# Side-chain replacements in a minibinder against a replicative DNA helicase

An aspartate near the end of a helix marks this site on the replicative DNA helicase from Bacillaceae, offering a binder both a negative charge and an accessible backbone carbonyl. All structures and binding outcomes here are computational estimates, and none has been measured.

Target sequence: MTSKLFNQEAEQAVLGAILVEGSLIHECTLLPMHFSPGSHQLIFQAMRGVGGSRQEVDIVSVTTKLGDLLGQVGGLNYLCDLADTVPTTANFTFYEGSI

Starting binder sequence: MIEALREILRFVKRVDSEEKQLAVLKLFSAEKQEIEAAMSGKTSRRARRRRRREIRRLYRRLKRLMSRRELRRMLRGVRRYLRRLRAELRRKAQ

Modelled complex:
Amino acid sequence: MTSKLFNQEAEQAVLGAILVEGSLIHECTLLPMHFSPGSHQLIFQAMRGVGGSRQEVDIVSVTTKLGDLLGQVGGLNYLCDLADTVPTTANFTFYEGSI
Amino acid sequence: MIEALREILRFVKRVDSEEKQLAVLKLFSAEKQEIEAAMSGKTSRRARRRRRREIRRLYRRLKRLMSRRELRRMLRGVRRYLRRLRAELRRKAQ
Repeated sequence: MTSKLFNQEAEQAVLGAILVEGSLIHECTLLPMHFSPGSHQLIFQAMRGVGGSRQEVDIVSVTTKLGDLLGQVGGLNYLCDLADTVPTTANFTFYEGSI
Repeated sequence: MIEALREILRFVKRVDSEEKQLAVLKLFSAEKQEIEAAMSGKTSRRARRRRRREIRRLYRRLKRLMSRRELRRMLRGVRRYLRRLRAELRRKAQ
């Protein structure tokens, strides 16, 4: 058995960028399994669900999609922290590649 | 634009209930979408009227949930962001 090593900062940058600019979900080639198990996978799955329904991806729509799972991912505070982490969305491809 | 967004997010993190947090974020999202719709012209009149009604309802709700000081602080941040958004969309149209 070998544990996959995860790059938490890259994961946070990708998720934060998508929260700031929701259209990036459609440019993202990652799968939920590429993220750390737990909160990041749940958040990314919610983003895919919102995007797949052709809804705009943002903190509100992701929160609604998460529903009862919101507490498990750290609540609205963590989603706000993710969005606050991103200095620019222009480097999305670099962040994505670091996962 | 990012700094204006961060100001709103910091305000949201400081309020004392998830109900207030969500109401502020819903108001912010609806106001942003209304400016985008007004500048693009691609959204139906019915959808825009529905959004404007939702915005009014959210303002009334927040007036009941927040002190005058909290409300003023929130509105200052949201209005600052929306002014910058409007300016940005005008530049892109050129």

The aspartate is target D84. Helix 1 of the 94-residue binder lies against it and against target V20, C80 and A83, while helix 2 meets target E56, D58, V60, L76 and N77. Each variant is made from the best design so far, the incumbent, and compared with it.

## The acidic residues and the surface around target L76

The first variant is R6Y+K32N+Q33E. Binder R6 forms a salt bridge with target D84 and hydrogen bonds to the backbone of D84 and V86. Binder K32 pairs with target E56, and Q33 grazes target E56 and D58. These replacements yield a binder predicted to grip far less firmly than the incumbent. No reliable pose emerges, plausibly because two salt bridges disappear while a new carboxylate faces an acidic patch.

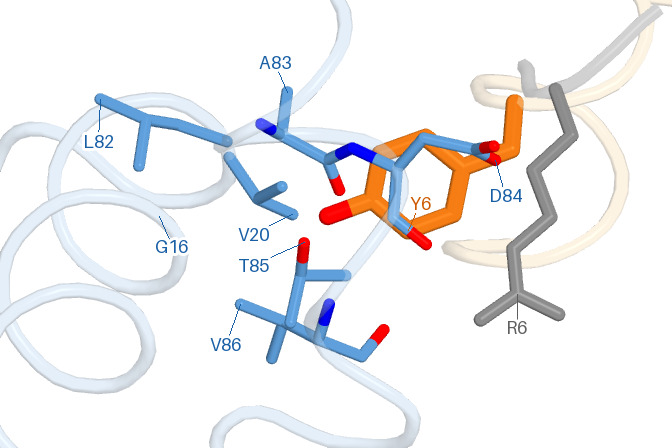
R6Y overlaid on the earlier pose near target A83, D84 and V86, with the old side chain gray, the new one orange and target residues blue. In every panel, a dashed line is a polar contact in that particular model; only those that persist from model to model count as bonds in the text.

In E18G+L22K, binder E18 starts against target L76, and binder L22 brushes target T63 and L76. The predicted binding outlook is strongly negative, and the binder's placement is uncertain. Glycine may destabilize helix 2, and lysine may sit poorly beside a leucine, but their effects cannot be separated.

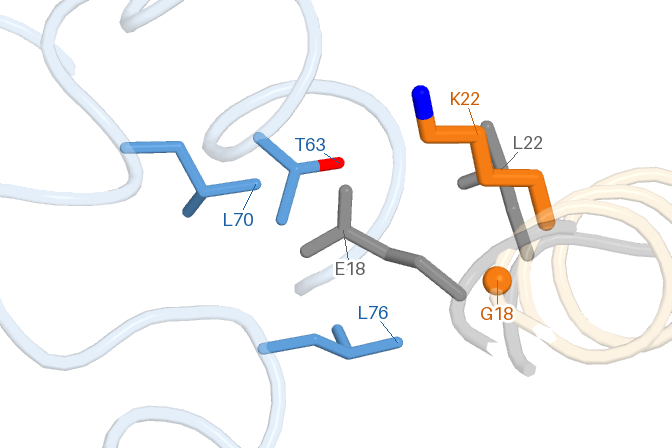
E18G+L22K near target T63, L70 and L76.

R6K+Q21K changes the arginine at target D84 and the glutamine that rests on target L76 and hydrogen bonds to N77. The modelled interaction gains strength, and this variant becomes the incumbent. Binder K6 keeps the backbone hydrogen bonds and the packing on target D84 but lacks the salt bridge, while K21 keeps the bond to target N77. These contacts do not explain the gain, and neither replacement can be credited alone.

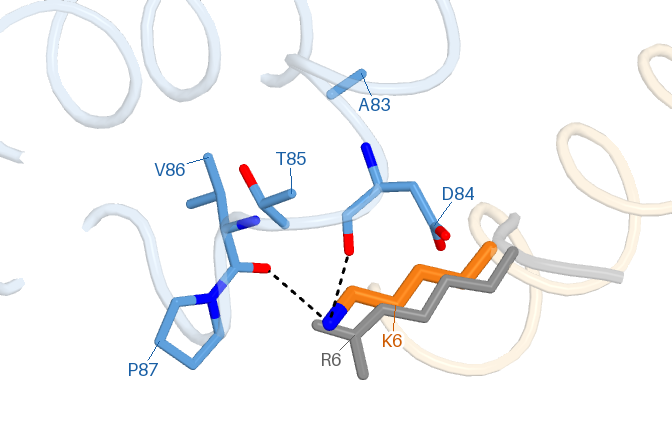
R6K beside target D84, T85 and V86.

R10F+S29P alters binder R10, now salt-bridged to target D84, and binder S29, which hydrogen bonds to target D58 and touches V60. The resulting binder is expected to hold far less firmly than the incumbent, and it has no dependable pose. Phenylalanine cannot pair with aspartate, while proline removes a hydroxyl and may distort helix 2. Either could account for the loss.

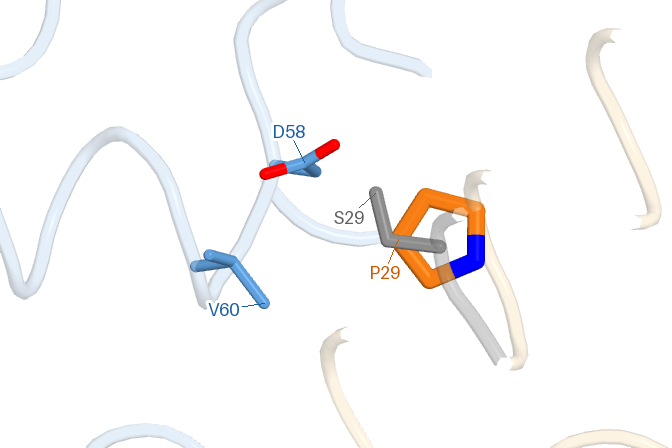
S29P beside target D58 and V60.

E18M replaces a glutamate that only skims target L76 in the incumbent. Its computed binding outlook is negative, although M18 settles against that leucine. The added contact does not explain the decline. Perhaps this position is exposed enough to prefer a charged side chain.

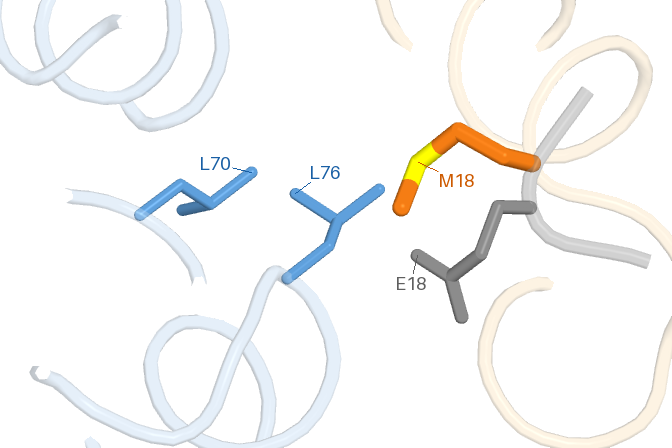
E18M near target L70 and L76.

In K13F+L25M, the original K13 lies on target C80 and bridges to D81 and D84, while binder L25 lightly touches target I59, V60 and L76. The predicted interaction loses much of its strength against the incumbent. The complex is poorly defined, and removal of a lysine serving two carboxylates is a plausible cause, though the methionine may contribute.

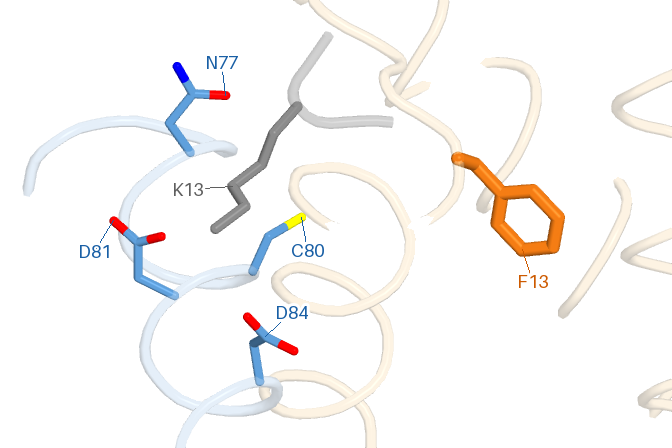
K13F overlaid on the earlier pose near target C80, D81 and D84.

K21S+L25F changes the same leucine along with the lysine bonded to target N77. It yields a binder modelled to grip far less firmly than the incumbent, without a trustworthy placement. Serine may be too short to reach N77, or phenylalanine may crowd the space between the proteins.

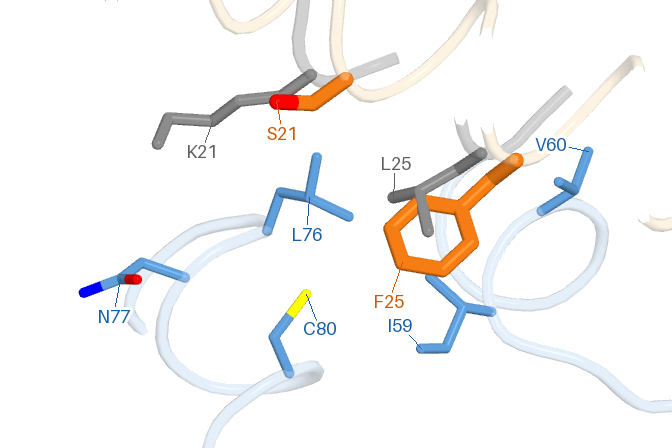
K21S+L25F among target I59, V60, L76 and N77.

## The edges at target V20 and L76

I2L+E34Y+K92R involves one interface residue, binder I2, which rests on target T88. Binder E34 and K92 have no consistent target contact. The predicted binding outlook is positive, and the variant becomes the incumbent. Binder L2 now lies against target V20 and P87, while Y34 and R92 remain off the interface. Leucine's different branching may suit that nonpolar patch, although its contribution is not isolated.

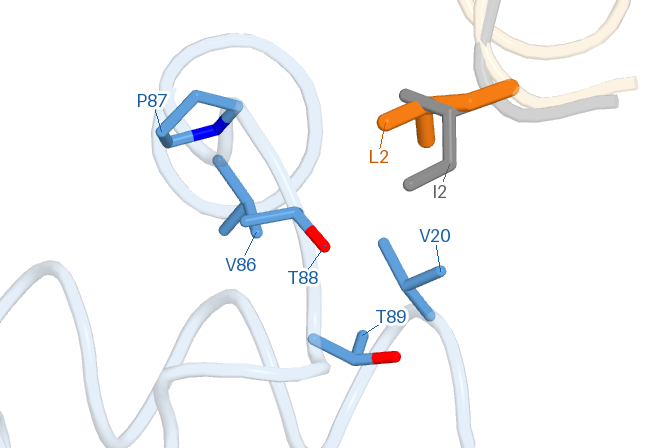
I2L near target V20, P87 and T88.

E18M+Y81F combines replacement of the glutamate grazing target L76 with a change in helix 4, off the interface. The computed interaction loses strength against the incumbent. Binder M18 and L25 both meet target L76, and binder E36 no longer lies near the like-charged target E56. These apparently helpful changes leave the loss unexplained, but it agrees with E18M alone.

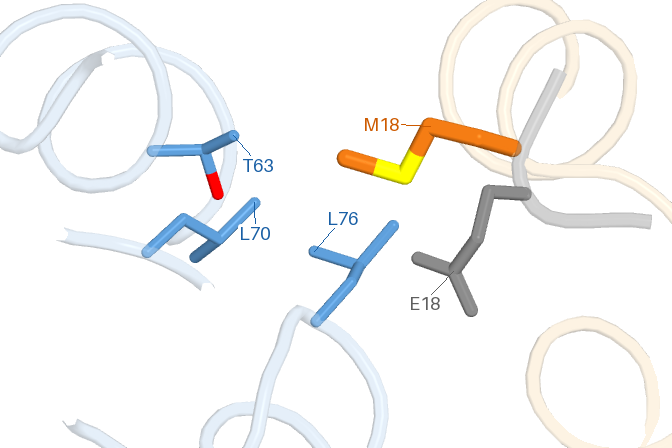
E18M with target T63, L70 and L76.

E18M+L62V pairs the same replacement near target L76 with one at a helix 3 leucine that has no lasting target contact. This binder is predicted to grip far less firmly than the incumbent. Binder M18 and L25 again meet target L76, while binder V12 loses its contact with target C80. The smaller valine at position 62 may disturb the binder's own packing and compound the cost of E18M.

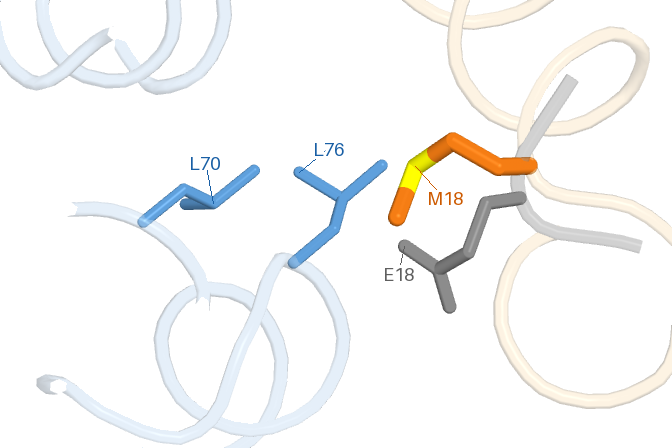
E18M beside target L70 and L76.

## Helix 1 and its surroundings

L5Y replaces a binder leucine that lies against target V20. The modelled binding outlook is positive, making this variant the incumbent. Binder Y5 retains the contact with target V20, while L2 loses its contact with target P87. The gain belongs to this single replacement, and although no new contact explains it, the larger ring may cover the nonpolar surface more fully.

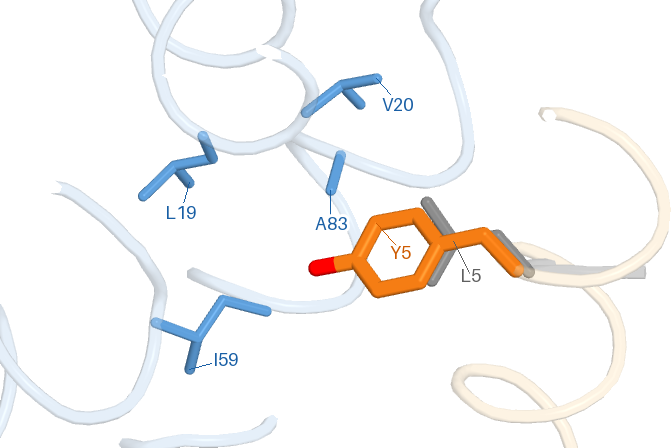
L5Y among target L19, V20, I59 and A83.

L9Y+R10Y+K32H changes binder L9, which sits on target A83, and binder R10 and K32, which form salt bridges with target D84 and E56, respectively. The interaction is expected to lose a great deal of strength against the incumbent. No credible pose is found. Lost charge pairing and added bulk on helix 1 are both reasonable explanations.

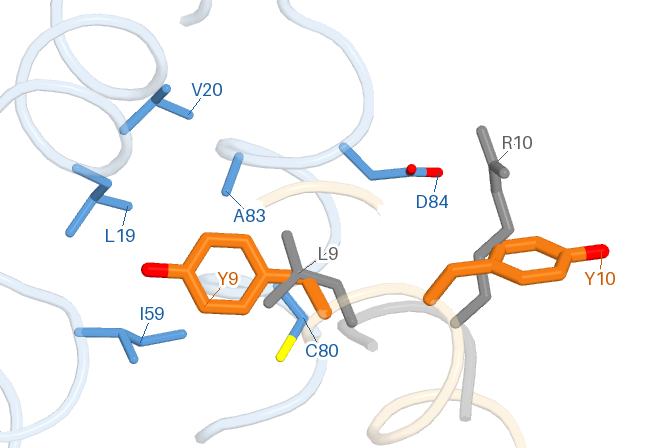
L9Y+R10Y near target I59, C80, A83 and D84.

L9Y alone replaces the leucine on target A83. It yields a binder predicted to hold far less firmly than the incumbent. Binder Y9 reaches target I59, C80 and A83, but binder L22 comes away from target L76. The ring may be too large for this central position and so displace helix 2. This replacement could account for much of the preceding variant's loss.

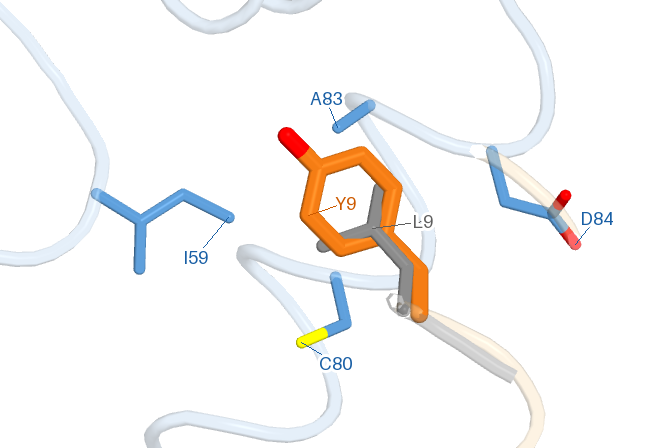
L9Y beside target I59, C80 and A83.

E7R+E70Q+L85Y alters one binder residue in helix 1 and two in helix 4, none in regular contact with the target. The computed binding outlook is about neutral, and the incumbent stays. The new side chains also remain unengaged, which probably explains why their charge and size matter little.

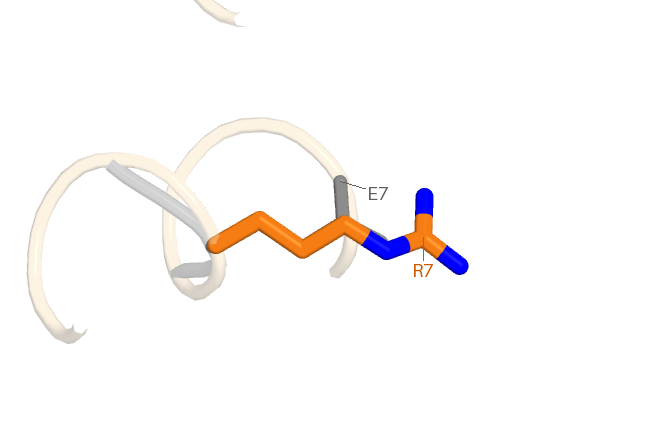
E7R, with no target residue near enough to be drawn.

L2N+K6Q replaces the leucine on target V20 and the lysine that lies along target D84 and bonds to the backbone of D84 and V86. The modelled interaction loses strength against the incumbent. Binder Q6 preserves the lysine's contacts, while N2 trades the packing for a hydrogen bond to the backbone of target P87. That bond apparently fails to offset the loss of nonpolar contact, positive charge or both.

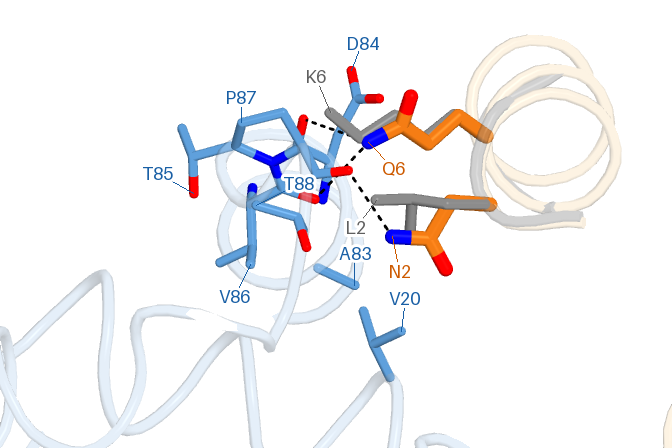
L2N+K6Q near target V20, D84, V86 and P87.

E7R+Y81F changes two binder residues that lack stable target contacts. The resulting binder is expected to grip about as firmly as the incumbent, which is retained. Neither new residue engages the target, though binder L9 gains a contact with target C80. The result suggests that E18M was the main liability in E18M+Y81F.

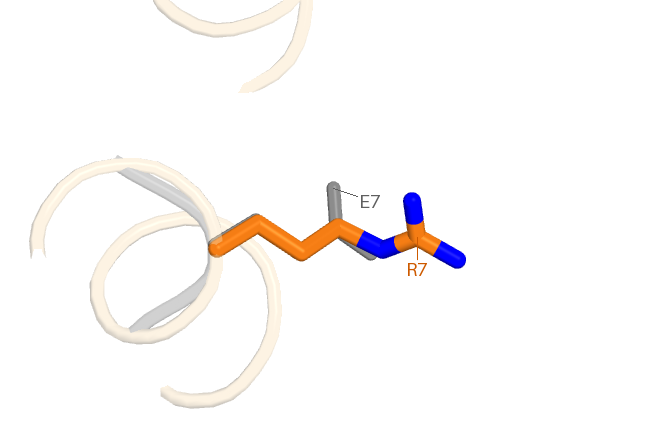
E7R on the binder, with no target residue within drawing distance.

## The interface as a whole

The best design carries I2L+L5Y+R6K+Q21K+E34Y+K92R. It is predicted to bind far better than the starting design, and its interface is modelled with confidence.

Final binder sequence: MLEAYKEILRFVKRVDSEEKKLAVLKLFSAEKQYIEAAMSGKTSRRARRRRRREIRRLYRRLKRLMSRRELRRMLRGVRRYLRRLRAELRRRAQ

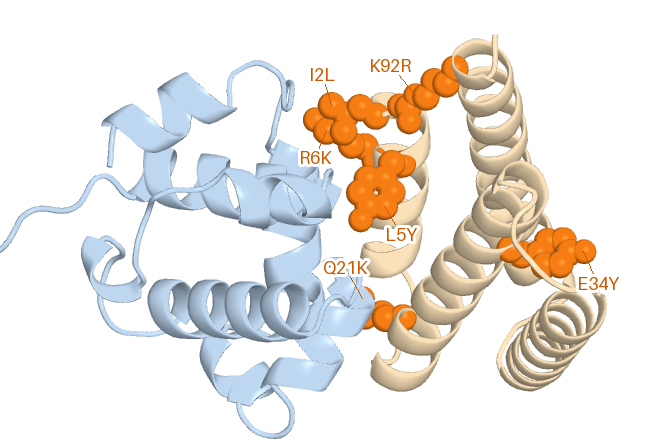
The final complex, with the target pale blue, the binder pale orange and side chains that differ from the start as orange spheres.

The predictions favor positive charge facing the target's acidic residues. Binder R10 and K13 pair with target D84, K13 also pairs with target D81, and K32 pairs with target E56. Hydrogen bond donors complete the polar contacts: binder K6 to the target backbone at D84 and V86, K21 to target N77, and S29 to target D58. Variants that give up these residues fare worse in the predictions, although each carries several replacements.

On the nonpolar surfaces, the predictions favor a matched size. Binder L2 and Y5 cover target V20, with the clearest evidence for tyrosine at position 5. Compact aliphatic residues fill the middle, with binder L9 on target A83, V12 on target C80 and L22 on target L76. Glutamate is preferred to methionine at binder position 18.

The choices to avoid, by these estimates, are tyrosine at position 9, methionine at position 18 and, less certainly, glycine or proline in helix 2 and aromatic residues in place of the basic ones around target D84.